The target is YjbR protein from Pseudonocardiaceae: MNEITNGLQALVARDFQFAHPRDADGGLVAVVGIRVHRGVFDIVQLFSEHEADAARIPGDEPDVLFPSKVLWRTTGPAHEVIAELLALSEPAPDLGAQPTGCWLPTHAGRSTWLAATA

The starting binder is a nanobody, numbered sequentially along its chain: QLQLQESGPGLVKPSETLSLTCTVSGGSVSEGFVFWGWIRQPPGKGLEWIGHILGDVLRFYEPSLENRVTISVDTSKNQFSLKLSSVTAADTAVYYCAREDLSTGEEHRGQGTLVTVSS

Computed backbone of the complex, before any changes:
Amino acid sequence: MNEITNGLQALVARDFQFAHPRDADGGLVAVVGIRVHRGVFDIVQLFSEHEADAARIPGDEPDVLFPSKVLWRTTGPAHEVIAELLALSEPAPDLGAQPTGCWLPTHAGRSTWLAATA
Amino acid sequence: QLQLQESGPGLVKPSETLSLTCTVSGGSVSEGFVFWGWIRQPPGKGLEWIGHILGDVLRFYEPSLENRVTISVDTSKNQFSLKLSSVTAADTAVYYCAREDLSTGEEHRGQGTLVTVSS
């Protein structure tokens, strides 16, 4: 199995859910994975083998793709970004907001609801 | 040279399952950062995306078809497949298998195969 396949499997096992936004012409923009847990969103965006980013953001952020506050972030080649995200420790027990999910844009003005899994 | 070839029955009865296979040569269905999927074109209409798989791990389906569609990969035969259940006349279309490269946006399609849903 290749490195990207192993990374994606590990993210799925961590309860990440995925969508792929498309532009107005129907072209793929990115593959976005989100895990909603313990008062944070963990997010990975995969643009190519060489370009990806990941972040942990507070659960009260209204826009998970363009957050104003960031608790942790990394960018780089996809395999490195995924590895760093998988190595990220669980957040400390958080006494703040506990989101039930988030909206993720998918296609031409449409969004999908990605529910919190635990 | 990458080639995609659709195969399967051209005639399917209503309420049955449409089943197609795409055979890939000159490339590997196990290739990362590549989507393997299916699109179709009903008579007199534009292209409709059905769904695709990334790295044989992530599966994405058109929401209106999600409950009826399954896309699977057979790495040993270097093939991927489409199953569309409970078909009606509205599923009559030319079906194409396709490869879409995330990083470049390039798309490669097979030649297409007509599937007619008829009694």

All structures, and the effects of all edits, are computed rather than measured.

The first trial puts arginine in place of the binder's Phe60 and glutamate in place of Leu102. As long as both are included, the binder is predicted to fall far short of the starting design. Phe60, in CDR2, lies against target Phe18, Ala19 and His20, while Leu102, in CDR3, meets target Leu28, Ala30 and Phe47. The variant has no reliably modelled pose. Charges probably suit these largely nonpolar patches poorly, though either edit could be responsible. The starting design remains the parent sequence.

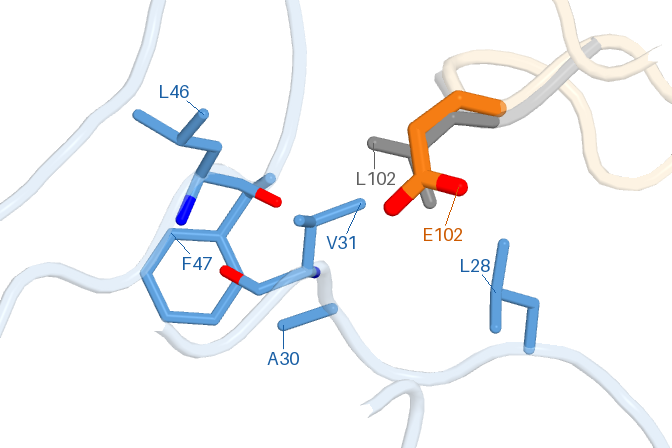
Glutamate (orange) in place of binder Leu102 (gray), with target residues including Leu28, Ala30 and Phe47 (blue). Here and below, any dashes link polar atoms that lie close in one sampled model; the text counts only contacts that most of the models share.

Were the binder to take on leucine in place of Gly32, the predicted result would be an improvement in binding. This CDR1 glycine only grazes target Asn2, whereas leucine rests against both Asn2 and Ile4. The added nonpolar surface seems to outweigh a lost contact between binder Leu58 and target Leu8. Leu32 enters the parent sequence.

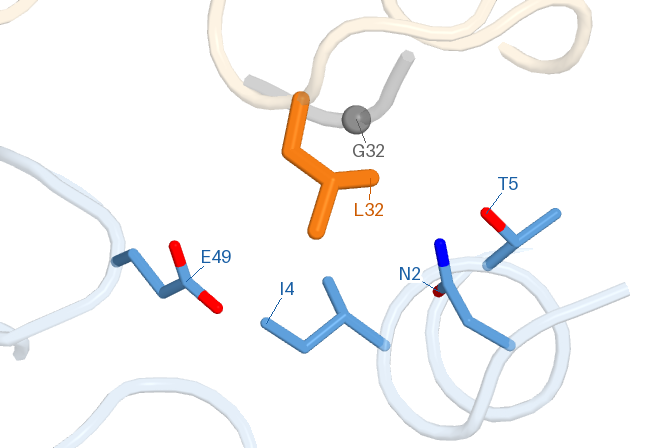
Leucine in place of binder Gly32, with target Asn2, Ile4, Thr5 and Glu49.

With leucine in place of Glu100, the binder's computed grip on the target loosens sharply. The CDR3 glutamate forms a salt bridge with target Arg22 and also touches target Leu28. Leucine could offer nonpolar contact but cannot pair with a positive charge, which may explain why no convincing complex emerges. Glu100 stays.

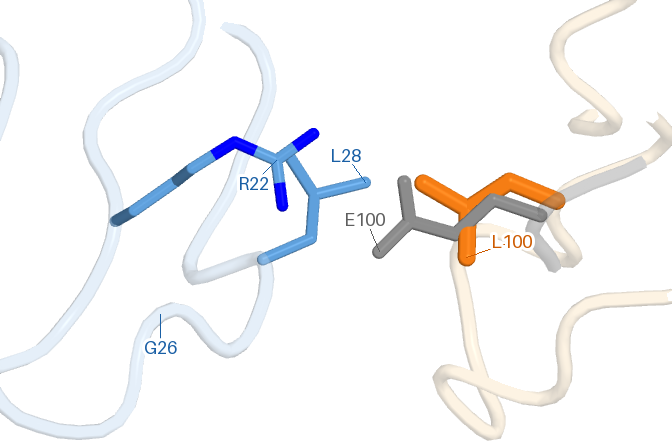
Leucine in place of binder Glu100, with target Arg22, Gly26 and Leu28.

The variant with valine in place of Leu54 is predicted to engage the target much less strongly than the parent sequence does. Leucine reaches from CDR2 to Val31 on a target strand, but valine, one carbon shorter, makes no consistent contact. CDR3 is affected too: Leu102 trades target Phe47 for Val31, and Ser103 loses target Ser48. Position 54 appears to need reach, and the edit is dropped.

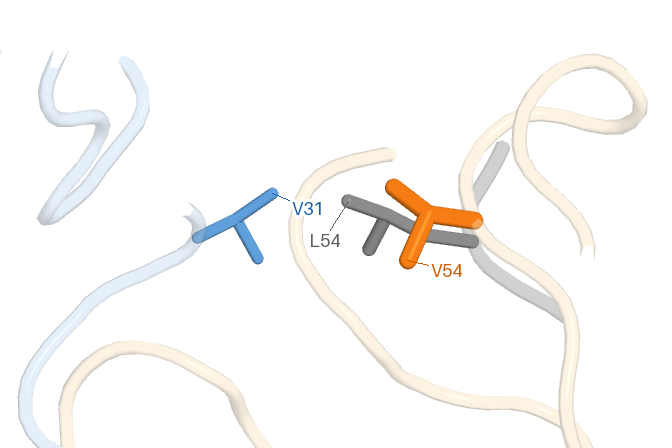
Valine in place of binder Leu54, with target Val31.

As long as it carries valine in place of Gly55 and threonine in place of Phe60, the binder is expected to underperform the parent sequence by a wide margin. Gly55 only brushes target Thr5, while Phe60 covers target Phe18, Ala19 and His20. The variant cannot be placed with confidence. Threonine may be too small to stand in for the ring, or branched valine may strain the CDR2 loop. Neither edit is kept.

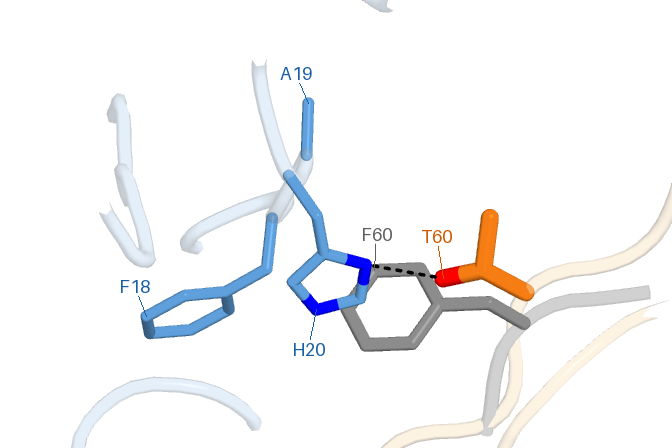
Threonine in place of binder Phe60, with target Phe18, Ala19 and His20.

Were the binder to take on isoleucine in place of both Phe33 and Leu54, the result would be a large loss of predicted binding. Phe33, in CDR1, nestles among target Ile4, Leu46, Ser48, Glu49 and Ala78, and Leu54 meets target Val31. Isoleucine lacks a flat ring and branches close to the backbone, so it could fit poorly at either site. The variant's pose is uncertain, and the parent sequence stands.

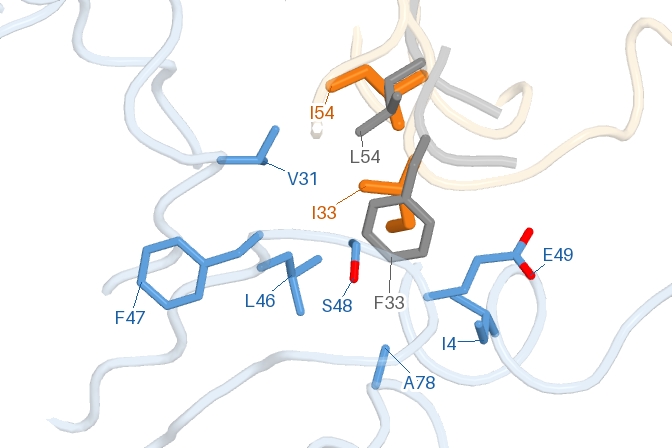
Isoleucine in place of binder Phe33 and Leu54, with target residues including Ile4, Val31, Leu46 and Ala78.

With methionine in place of Phe35 and threonine in place of His52, the binder's modelled grip loosens greatly. In the parent sequence both residues converge on target His20: His52 hydrogen bonds to it, and Phe35 touches it along with target Leu28 and Val31. Removing both rings plausibly leaves this patch poorly covered, but there is no dependable pose to inspect. Both edits are discarded.

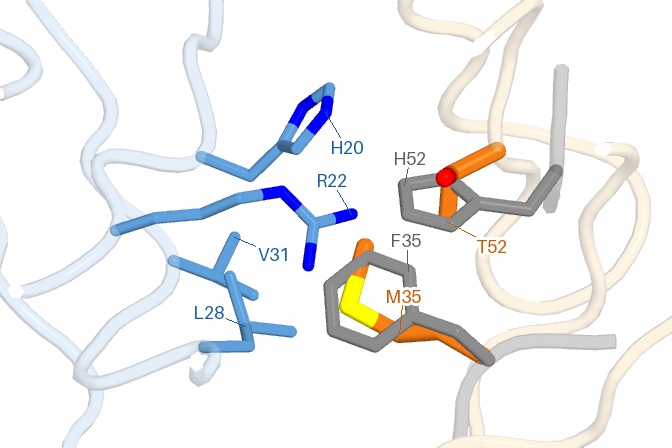
Methionine in place of binder Phe35 and threonine in place of His52, with target His20, Arg22, Leu28 and Val31.

The variant with serine in place of His52 and tryptophan in place of Glu100 is computed to engage the target far less strongly than the parent sequence does. Serine keeps a hydrogen bond to target His20 but gives up the packing, although binder Trp49 now touches that residue. Tryptophan at 100 retains target Leu28 but forfeits the salt bridge to Arg22. This fits the earlier suggestion that the charge matters, though serine may share the blame. The pair is set aside.

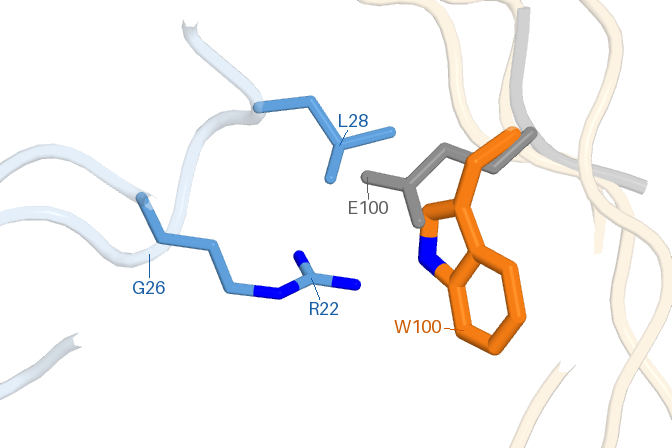
Tryptophan in place of binder Glu100, with target Arg22, Gly26 and Leu28.

As long as tyrosine in place of Leu54 is included, the binder is predicted to track the parent sequence closely. Tyrosine preserves the contact with target Val31 and adds packing and a hydrogen bond with target His20. The binder also sits differently, however, so these gains may be offset by the rearrangement. Leucine is retained.

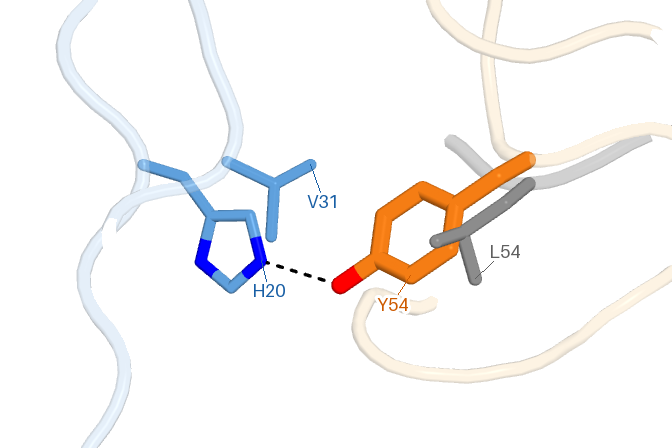
Tyrosine in place of binder Leu54, with target His20 and Val31 and the old binder laid onto the new pose.

Were the binder to take on threonine in place of Arg59, the expected result would be a loss of binding. Neither side chain makes lasting contact with the target from this CDR2 position, and binder Trp49 actually gains a contact with target His20. The contacts do not explain the decline. Arg59 stays.

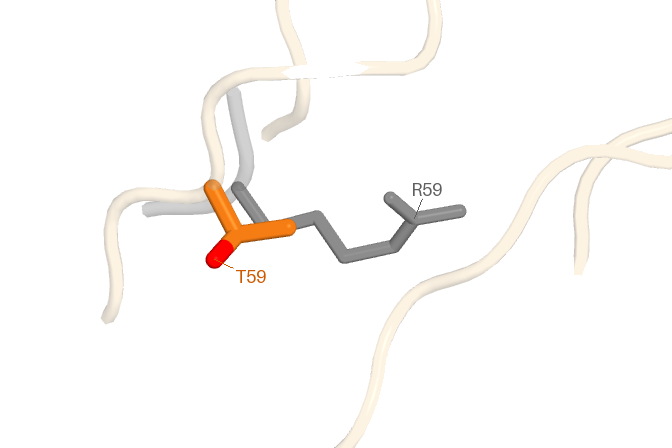
Threonine in place of binder Arg59, with no target residue near enough to be drawn.

With serine in place of Gly55 and asparagine in place of Asp56, the binder's predicted grip tightens. Serine skims Thr5 and Leu8 on a target helix, where glycine skims only Thr5, and position 56 has no regular partner before or after. Such faint contacts explain little. A change in the shape or charge of CDR2 might help, but neither edit can be credited alone. Both join the parent sequence.

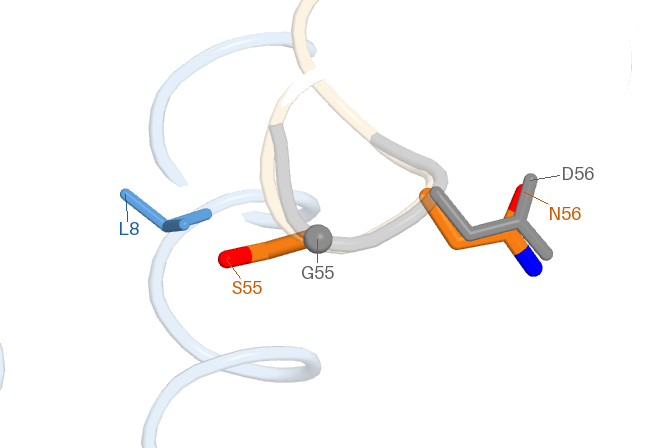
Serine in place of binder Gly55 and asparagine in place of Asp56, with target Leu8.

The variant with arginine in place of Phe35 and tyrosine in place of Leu58 is expected to engage the target much more weakly than the parent sequence does. Phe35 adjoins target His20, Leu28 and Val31, and Leu58 leans on target Phe18. No trustworthy pose results from the edits. Arginine may bury a charge among nonpolar groups, tyrosine may crowd its site, or both. Neither is carried forward.

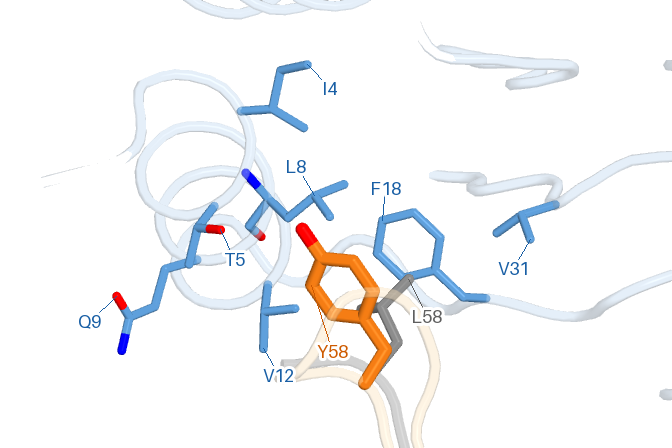
Tyrosine in place of binder Leu58, with the variant laid onto the earlier design's pose beside target residues including Leu8, Val12 and Phe18.

As long as it has histidine in place of Leu102, the binder is predicted to underperform the parent sequence. Histidine keeps target Leu28 and Phe47, exchanges Ala30 for Val31, and hydrogen bonds to the backbone of Leu46 and Phe47. Meanwhile, binder Phe35, Glu100 and Ser103 lose their packing against target Val31, Leu28 and Ser48, respectively. The new hydrogen bonds apparently fail to repay the disturbed packing and the cost of taking a polar ring out of water. Leu102 remains.

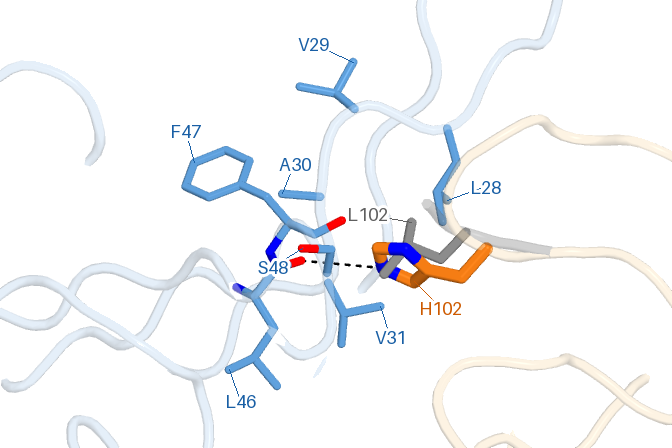
Histidine in place of binder Leu102, with target residues including Leu28, Val31, Leu46 and Phe47.

Were the binder to take on phenylalanine in place of Leu54, the computed result would be stronger binding. Target Val31 is the partner both before and after, so the gain may come from a larger nonpolar side chain filling the same space more fully. That reading suits valine's poor showing, while tyrosine's hydroxyl may cancel the ring's benefit by favoring another pose. Phe54 enters the parent sequence.

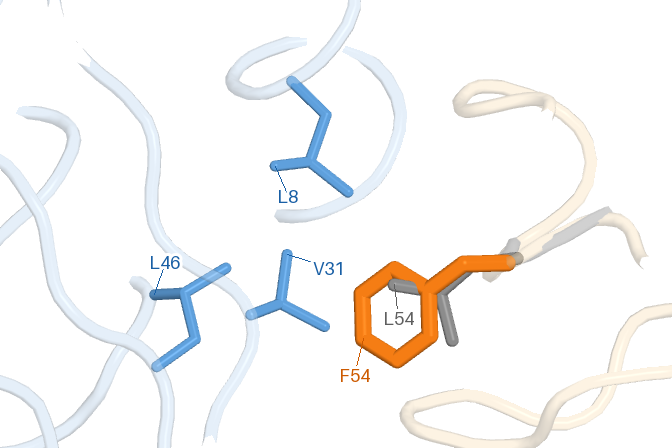
Phenylalanine in place of binder Leu54, with target Leu8, Val31 and Leu46.

With asparagine in place of Val57, the binder's modelled grip loosens. This CDR2 valine lies along the target helix at Thr5, Leu8 and Gln9, whereas asparagine holds only Leu8. Binder Leu58 regains its contact with Leu8, but that does not make up the difference. The helix face seems to prefer a compact nonpolar group, and Val57 is kept.

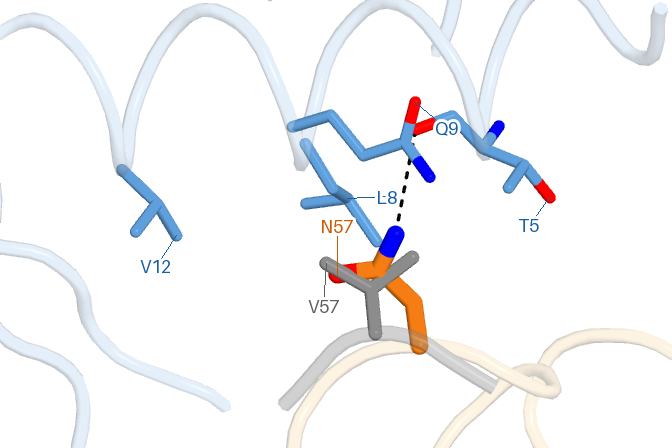
Asparagine in place of binder Val57, with target Thr5, Leu8, Gln9 and Val12.

The variant with tryptophan in place of Leu58 is predicted to engage the target far less strongly than the parent sequence does. Leucine touches only target Phe18. Tryptophan adds target Leu8, Leu11, Val31 and Leu46, plus a hydrogen bond to the Leu8 backbone. Binder Phe54 and Leu102 also gain contacts, but Leu32 loses target Asn2 and Val57 loses target Thr5. The bulky ring may wedge in at the expense of the surrounding fit, so more contact need not mean a better design. The edit is dropped.

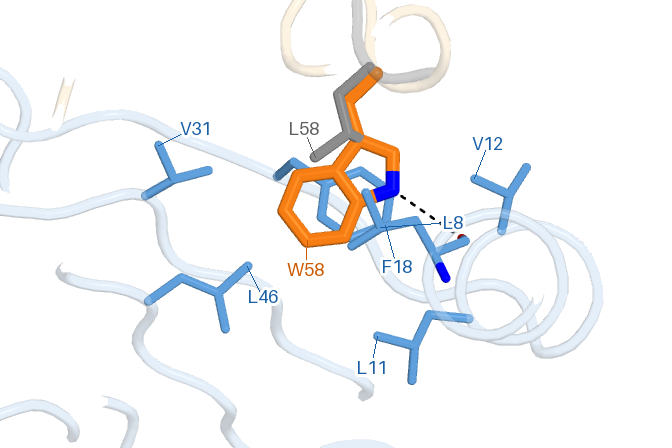
Tryptophan in place of binder Leu58, with target residues including Leu8, Leu11, Phe18, Val31 and Leu46.

The highest-ranked design carries Leu32, Phe54, Ser55 and Asn56. Its interface is confidently modelled, and it is predicted to bind far better than the starting design.

Its sequence is: QLQLQESGPGLVKPSETLSLTCTVSGGSVSELFVFWGWIRQPPGKGLEWIGHIFSNVLRFYEPSLENRVTISVDTSKNQFSLKLSSVTAADTAVYYCAREDLSTGEEHRGQGTLVTVSS

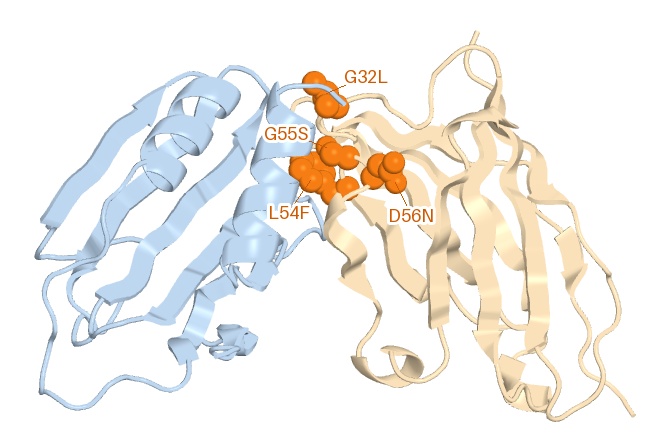
The whole final complex, with the target pale blue, the binder pale orange and the side chains that differ from the start as orange spheres.

Against this target, the predictions favor a mostly nonpolar binding surface with a few well-placed polar groups. Single edits support leucine at binder position 32 against target Asn2 and Ile4, phenylalanine at 54 against Val31, valine at 57 on the helix, leucine at 58 against Phe18, and leucine at 102 among Leu28, Ala30 and Phe47. They also support Glu100 as the charged partner of target Arg22.

The predictions further favor keeping binder Phe33 in the patch around target Ile4 and Leu46, and binder Phe35, His52 and Phe60 around target His20, although these rings are tested only in paired edits. Binder Arg59 and the combination of Ser55 and Asn56 are preferred despite little or no direct contact. The changes to avoid are removing the charge at 100, shortening the side chain at 54, enlarging the one at 58, and exchanging nonpolar packing at 57 or 102 for polar groups.